A binder for the protein-export chaperone SecB from Parapedobacter koreensis faces a mixed surface, where helices, strands and a loop set greasy side chains among charged and polar ones. The chemical problem is to cover that surface without paying too much to strip water from its polar groups.

Target sequence: MDLAEFALVNQQYKFTPPDEDKIDVGALVDQYEIDIDFSINTQDNIRFQVYVAIGVNKNGALPGYAISSEGVGFFDFSKAADISKKEKGEFLQFSGISICINQMRGIIATLTSNGPFGKYLLPSIDVNDLLSEKLKAISKGGAKSPKASKTSPKK

Starting minibinder, 88 residues: HSEEELKEIIVNLLKIYVNEWKESGNGGVFPLPNEDGGPGSFLMAPESDEFNEEEVIEDIREYLEDVELFSEEEKEEVIREIRELLNQ

Structure prediction before any mutation:
């Protein structure tokens, strides 16, 4: 029941120079709005795809980095015969999402390591807060599901 | 949220779940509130290869029993509404 594979699906990066000559980069990047969305999909309840979309200042409201990244984690329960349906869901919601976010943290760190502001590390994410925001979004959006991938990877 | 408001939210979420499953046949982990309105509960796609109305109904019934907010009469009314939705 481990991450079998993680794939970067989409990546957008832009750097906008600040207008000011002297700027506290640490203070600026700490103000970046972080957007995270996810979905957990399957066709057979054995193999699951955890989609994660992360935005860092993606609307360009602040100078510096503007990043949008989308990735898919593949989880395979075929060798876990004793895992119940409930245990699969608990793992995917609380561990699977975090594992995928950590993969994206590494990808974003590498992406920015040669950037003008240096390496950007995604801050710690509280999964309970993420899940609560997802519930609110679903309730307000009705049938508008935050499923990010229109084509599920077949693996 | 009050208990009554939470019940209304839950019924709405269950209808969204059913409609998404009807439209695509693909499922996943659909988040649902626990009895205090916080995160942690969920529904998963049925384990069958084909559409199976009774598996969906049984999963929803188990969730309603687990959350312990609905009377037996209220659970049966929710189930009736879900069956109507599945048959549209």
């Amino acid at each position: 029941m481990d991450l079998a594979e993680f794939a970067l699906v989409n990546q957008q990066y832009k750097f906008t120079p600040p207008d000011e000559d002297k700027i506290d980069v640490g203070a600026l990047v700490d103000q970046y709005e972080i957007d995270i969305d996810f979905s957990i999909n399957t066709q057979d309840n054995i193999r699951f795809q955890v989609y994660v979309a992360i935005g860092v200042n993606k609307n360009g409201a602040l100078p510096g980095y503007a990043i949008s990244s989308e990735g898919v984690g593949f989880f395979d329960f075929s060798k876990a015969a004793d895992i119940s349906k409930k245990e699969k869901g608990e793992f995917l919601q609380f561990s699977g999402i975090s594992i995928c976010i950590n993969q994206m943290r590494g990808i974003i760190a590498t992406l920015t390591s040669n950037g003008p502001f240096g390496k950007y590390l995604l801050p710690s994410i509280d999964v309970n807060d993420l899940l609560s925001e997802k519930l609110k979004a679903i309730s307000k959006g009705g049938a508008k599901s935050p499923k990010a991938s229109k084509t599920s990877p077949k693996k | 949220h009050s208990e009554e408001e939470l019940k209304e939210i839950i019924v709405n979420l269950l209808k969204i779940y059913v409609n998404e499953w009807k439209e695509s046949g693909n499922g996943g982990v659909f988040p649902l509130p626990n009895e205090d309105g916080g995160p942690g509960s969920f529904l998963m796609a049925p384990e069958s290869d084909e559409f199976n109305e009774e598996e969906v109904i049984e999963d929803i019934r188990e969730y309603l029993e687990d959350v312990e907010l609905f009377s037996e009469e209220e659970k049966e009314e929710v189930i009736r509404e879900i069956r109507e939705l599945l048959n549209q």

All structures and binding outcomes here are computed, and none has been measured. Each trial mutates the parent, the best binder so far.

## Trial 1: Leu43

Problem: What does p.Leu43Glu do in the binder's second strand?

Solution: It ranks far worse. Leu43 has no steady target contact, yet the variant cannot be placed confidently. Contacts do not explain this, though a charge may disrupt hydrophobic packing around the strand.

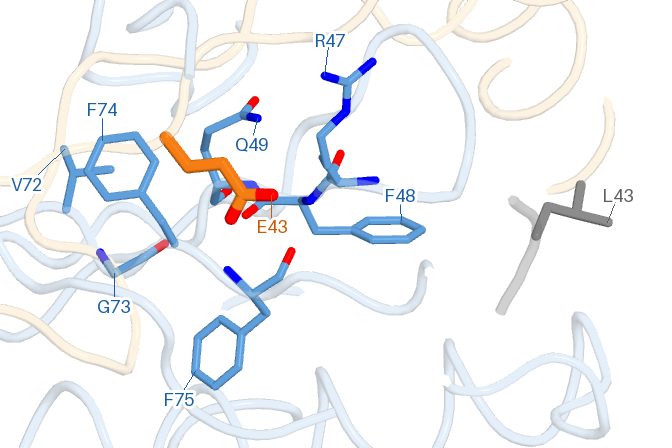
Overlaid on the parent's pose, p.Leu43Glu lies near target Phe48, with the old side chain gray, the new orange and target residues blue. Each close-up shows one of several predicted models, with close polar atoms joined by dashes; some don't hold up in repeat predictions, and the text doesn't count them.

## Trial 2: Ile9

Problem: How does p.Ile9Arg fare in the first helix?

Solution: The ranking is essentially unchanged, and the parent stays. Ile9 only grazes target Ser139 and arginine finds no lasting partner, suggesting a peripheral position.

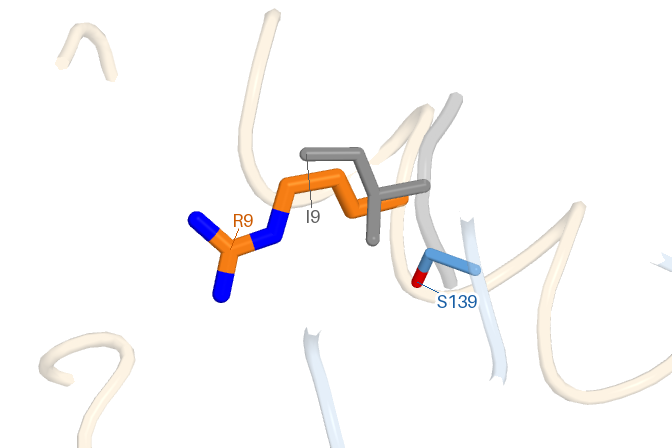
Here p.Ile9Arg appears with target Ser139.

## Trial 3: Phe42

Problem: What follows from p.Phe42His in the second strand?

Solution: Predicted affinity is much lower. Phe42 lies against target Lys86, Gly89, Glu90 and Gln93, while histidine yields no reliable pose. Its smaller, more polar ring probably covers this helix face poorly.

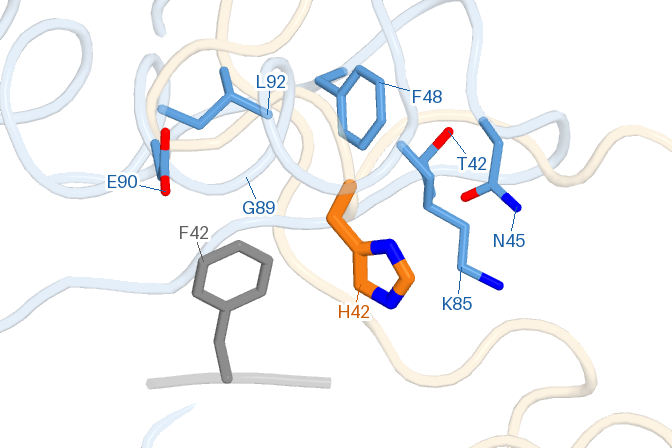
The p.Phe42His variant is overlaid on the parent's pose near target Gly89 and Glu90.

## Trial 4: Ile16, Met44 and Ala45

Problem: How does p.Ile16Ser/p.Met44Glu/p.Ala45Ser compare, spanning helix, strand and loop?

Solution: It underperforms badly in silico, with an uncertain pose. In the parent, Ile16 touches target Ile138 and Gly142, Met44 meets target Phe48 and Lys85, and Ala45's backbone hydrogen-bonds to target Asn45. Lost hydrophobic packing is plausible, but no single mutation can be blamed.

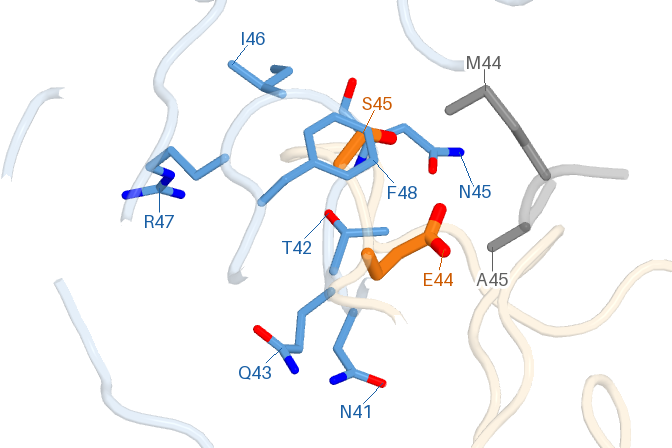
The p.Met44Glu/p.Ala45Ser pair is overlaid on the parent's pose near target Asn45 and Phe48.

## Trial 5: Phe42

Problem: What about p.Phe42Gln at the same strand position?

Solution: This ranks worse, though less severely than histidine. Again no dependable pose replaces the phenylalanine's packing. Both results suggest a preference for a nonpolar side chain in this parent.

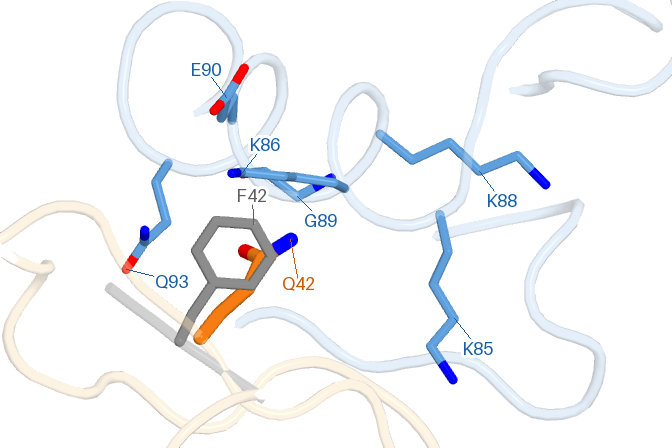
Target Lys86, Gly89, Glu90 and Gln93 accompany p.Phe42Gln, overlaid on the parent's pose.

## Trial 6: Asn12

Problem: What does p.Asn12Glu bring to the first helix?

Solution: Predicted affinity holds level, so the parent remains. Both side chains merely brush target Ser139. New contacts from binder Leu13 to target Ser139 and binder Asn26 to target Gln43 bring no evident benefit.

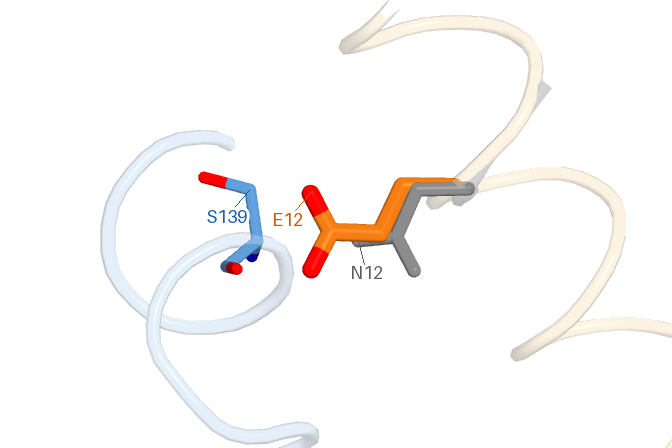
The view shows p.Asn12Glu and target Ser139.

## Trial 7: Phe30

Problem: How does the first strand respond to p.Phe30Arg?

Solution: The variant ranks far worse. Phe30 rests on target Ile138, and with arginine the complex cannot be modelled confidently. A long, charged side chain may sit poorly beside that hydrocarbon.

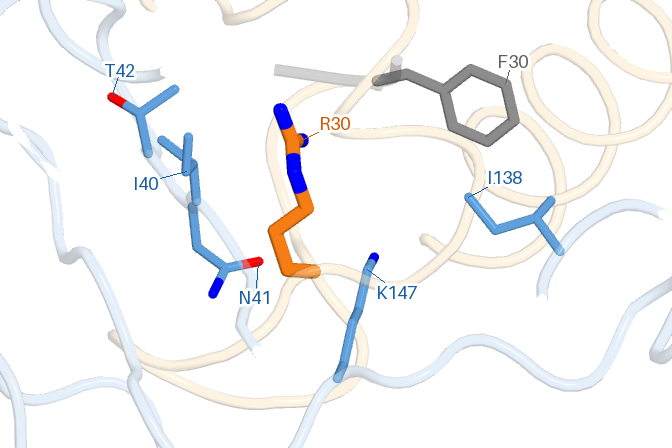
Overlaid on the parent's pose, p.Phe30Arg appears with target Ile40 and Ile138.

## Trial 8: Pro46

Problem: What happens with p.Pro46Tyr in the loop after the second strand?

Solution: It outperforms the parent in silico and replaces it. Proline's backbone hydrogen bond to target Asn45 gives way to glancing tyrosine contacts with target Gln43, Asp44 and Asn45.

Binder Asn26, Val29 and Ser41 gain packing on target Gln43, Phe48 and Gln93, respectively. Meanwhile, binder Val29 leaves target Gln93, and binder Phe30 and Pro31 leave target Ile138. The benefit may come from this resettling more than from the ring itself.

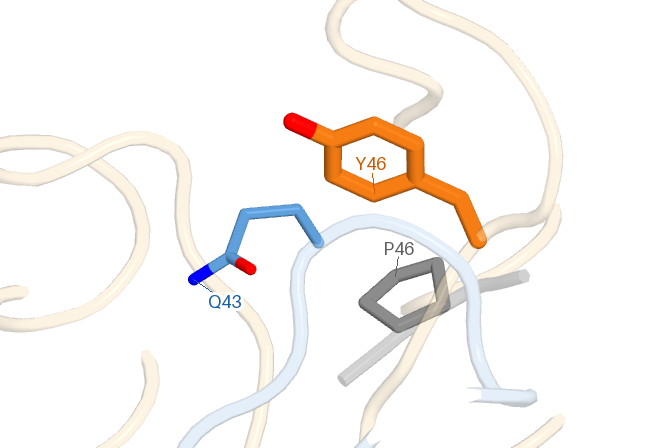
Target Gln43 is drawn with p.Pro46Tyr, the old binder laid onto the new pose.

## Trial 9: Leu13, Phe30 and Ser41

Problem: What comes of p.Leu13Ile/p.Phe30His/p.Ser41Val, across the first helix and both strands?

Solution: Predicted affinity is higher, and all three carry forward. Position 13 still touches target Ile138, and position 30 still skims target Gln93. Where Ser41 met target Gln93, valine also covers Gly89, Glu90 and Phe94.

Binder Asp66 gains a salt bridge to target Lys86 and binder Tyr46 packs against target Gln43, while binder Val29 loses target Leu92 and binder Leu43 loses target Phe48 and Lys88. Valine, nonpolar and suited to strands, is a plausible contributor, but it is never tested alone.

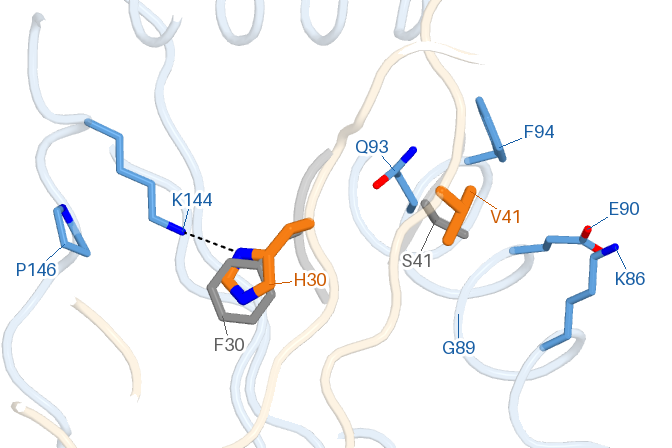
The p.Phe30His/p.Ser41Val pair appears with target Gly89, Glu90, Gln93 and Phe94.

## Trial 10: Tyr46

Problem: What does the loop reversion p.Tyr46Pro do in this parent?

Solution: It ranks better and becomes the parent. Tyr46 had come to pack on target Gln43 and hydrogen-bond through its backbone to target Asn45; proline rests against target Gln43 and Asp44.

Binder Val29 regains target Leu92 and binder Leu43 regains target Phe48. Binder Ala45 adds a backbone hydrogen bond to target Lys85, although binder Glu47 loses its hydrogen bond to target Asn45. Since the opposite swap helped earlier, the value of proline's rigidity apparently depends on the surrounding sequence.

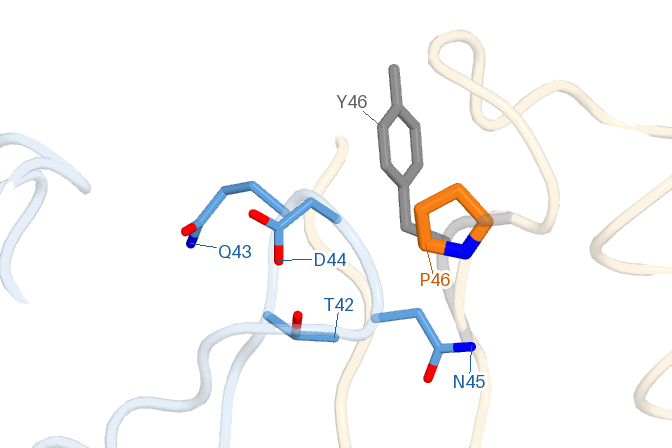
Target Gln43, Asp44 and Asn45 are shown with p.Tyr46Pro.

## Trial 11: Asn26

Problem: How does p.Asn26Gln fare in the loop before the first strand?

Solution: It performs comparably in silico and is not kept. Asn26 packs against and hydrogen-bonds to target Gln43, whereas the longer glutamine only grazes target Asn41, Thr42 and Gln43. That hydrogen bond seems dispensable.

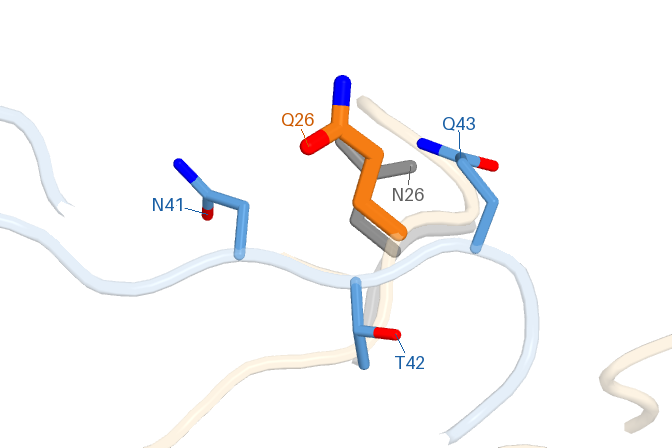
Here p.Asn26Gln appears with target Asn41, Thr42 and Gln43.

## Trial 12: Asn26, Leu43 and Glu47

Problem: What is the effect of p.Asn26Gln/p.Leu43Glu/p.Glu47Asn on the second strand and nearby loops?

Solution: Predicted affinity is far lower, with no trustworthy pose. Besides Asn26's contacts, the mutations put at risk Leu43's packing on target Phe48 and Lys85, and Glu47's salt bridge to that lysine. Alone, p.Asn26Gln was neutral and p.Leu43Glu damaged an earlier parent, making the latter the likeliest cause, though p.Glu47Asn may contribute.

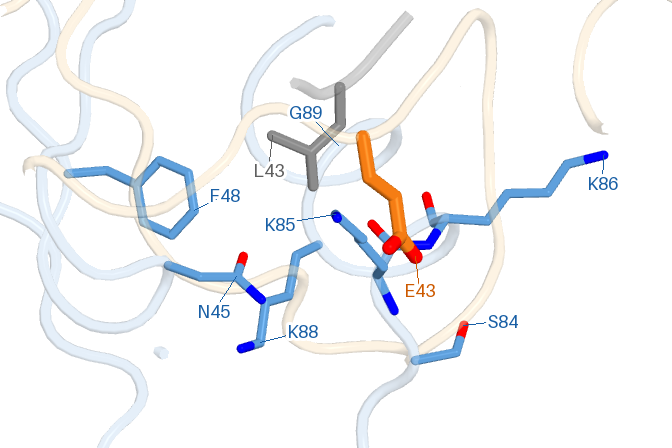
Overlaid on the parent's pose, p.Leu43Glu appears with target Phe48 and Lys85.

## Trial 13: Pro39

Problem: What does p.Pro39Glu do in the second strand?

Solution: It underperforms in silico. Glutamate keeps proline's contact with target Leu131 and adds a hydrogen bond to target Ser132, but binder Pro31 loses target Phe38. The polar gain perhaps cannot repay the lost packing and rigidity.

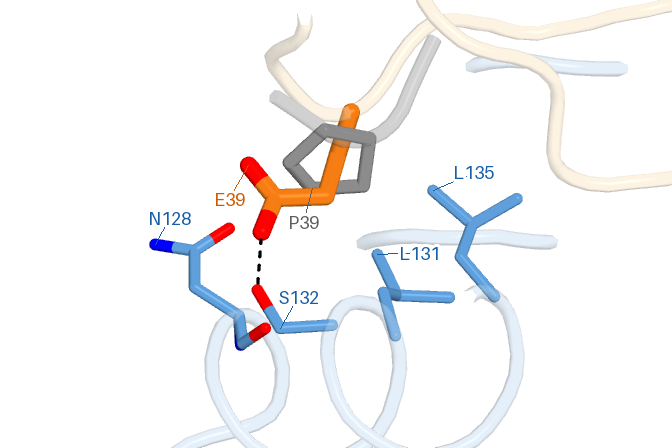
Target Leu131 and Ser132 are drawn with p.Pro39Glu.

## Trial 14: Ser24

Problem: How does p.Ser24Val compare in the first helix?

Solution: The two rank about equally, and serine stays. Neither residue touches the target consistently, so the added hydrocarbon presumably has nothing to cover.

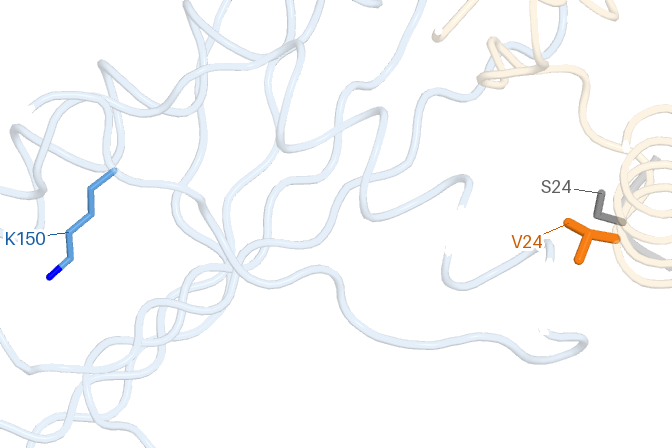
The view shows p.Ser24Val with target Lys150.

## Trial 15: Tyr17

Problem: What follows from p.Tyr17Phe, also in the first helix?

Solution: Predicted affinity is lower. Either ring lies against target Ile138, but binder Pro31 again loses target Phe38. The hydroxyl may help position the binder, though no target contact accounts for it.

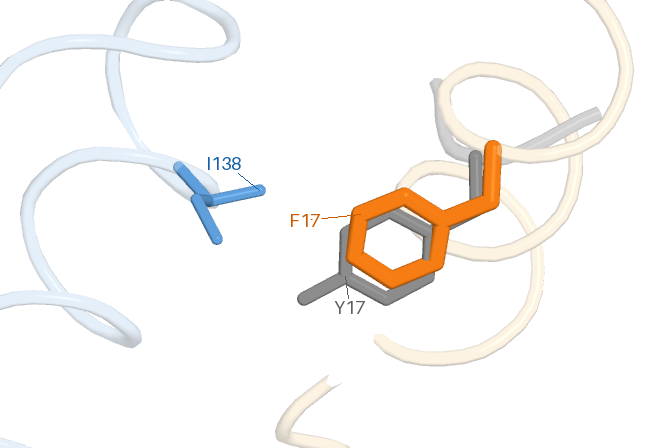
Here p.Tyr17Phe appears with target Ile138.

## Trial 16: Pro31

Problem: How does p.Pro31Arg fare in the first strand?

Solution: It ranks much worse. Pro31 nestles against target Phe38 and Leu135, and arginine leaves the pose unresolved. This greasy patch probably suits a compact ring better than a bulky charge.

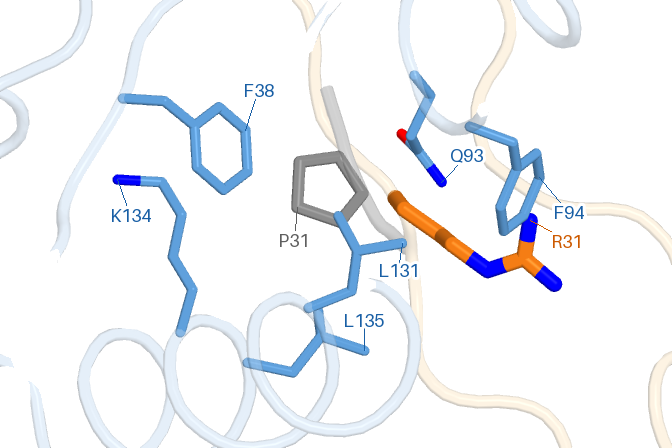
The p.Pro31Arg variant is overlaid on the parent's pose near target Phe38 and Leu135.

## What the target wants

The best design comes from trial 10. It differs from the start by p.Leu13Ile/p.Phe30His/p.Ser41Val, ranks far better and has a confidently predicted interface.

Final sequence: HSEEELKEIIVNILKIYVNEWKESGNGGVHPLPNEDGGPGVFLMAPESDEFNEEEVIEDIREYLEDVELFSEEEKEEVIREIRELLNQ

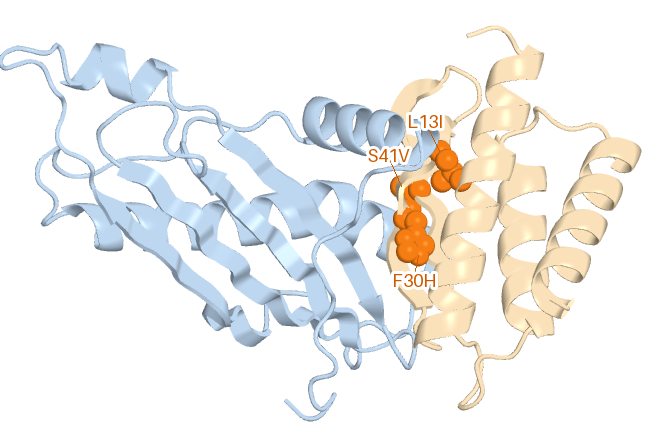
The final complex shows the target in pale blue, the binder in pale orange and the changed side chains as orange spheres.

The predictions favor a paired strand surrounded by nonpolar packing. Binder Gly27 and Val29 make backbone hydrogen bonds with target Thr42 and Ile40, and Val29 also covers target Phe48 and Leu92. Binder Ile13 and Tyr17 meet target Ile138, with tyrosine preferred over phenylalanine. Compact binder prolines suit the hydrophobic patch: Pro31 on target Phe38 and Leu135, Pro33 on Leu135, and Pro39 on Leu131.

In the second strand, the models favor nonpolar Val41 against target Gly89 and Phe94, and Leu43 against target Phe48. Binder Pro46 fits the target loop in this context, while acidic binder Glu47 and Asp59 pair with target Lys85.

Binder positions 9, 12, 24 and 26 tolerate the changes tried. The predictions argue against arginine at 30 or 31, glutamate at 39 or 43 and, at least in the starting design, polar replacements for Phe42.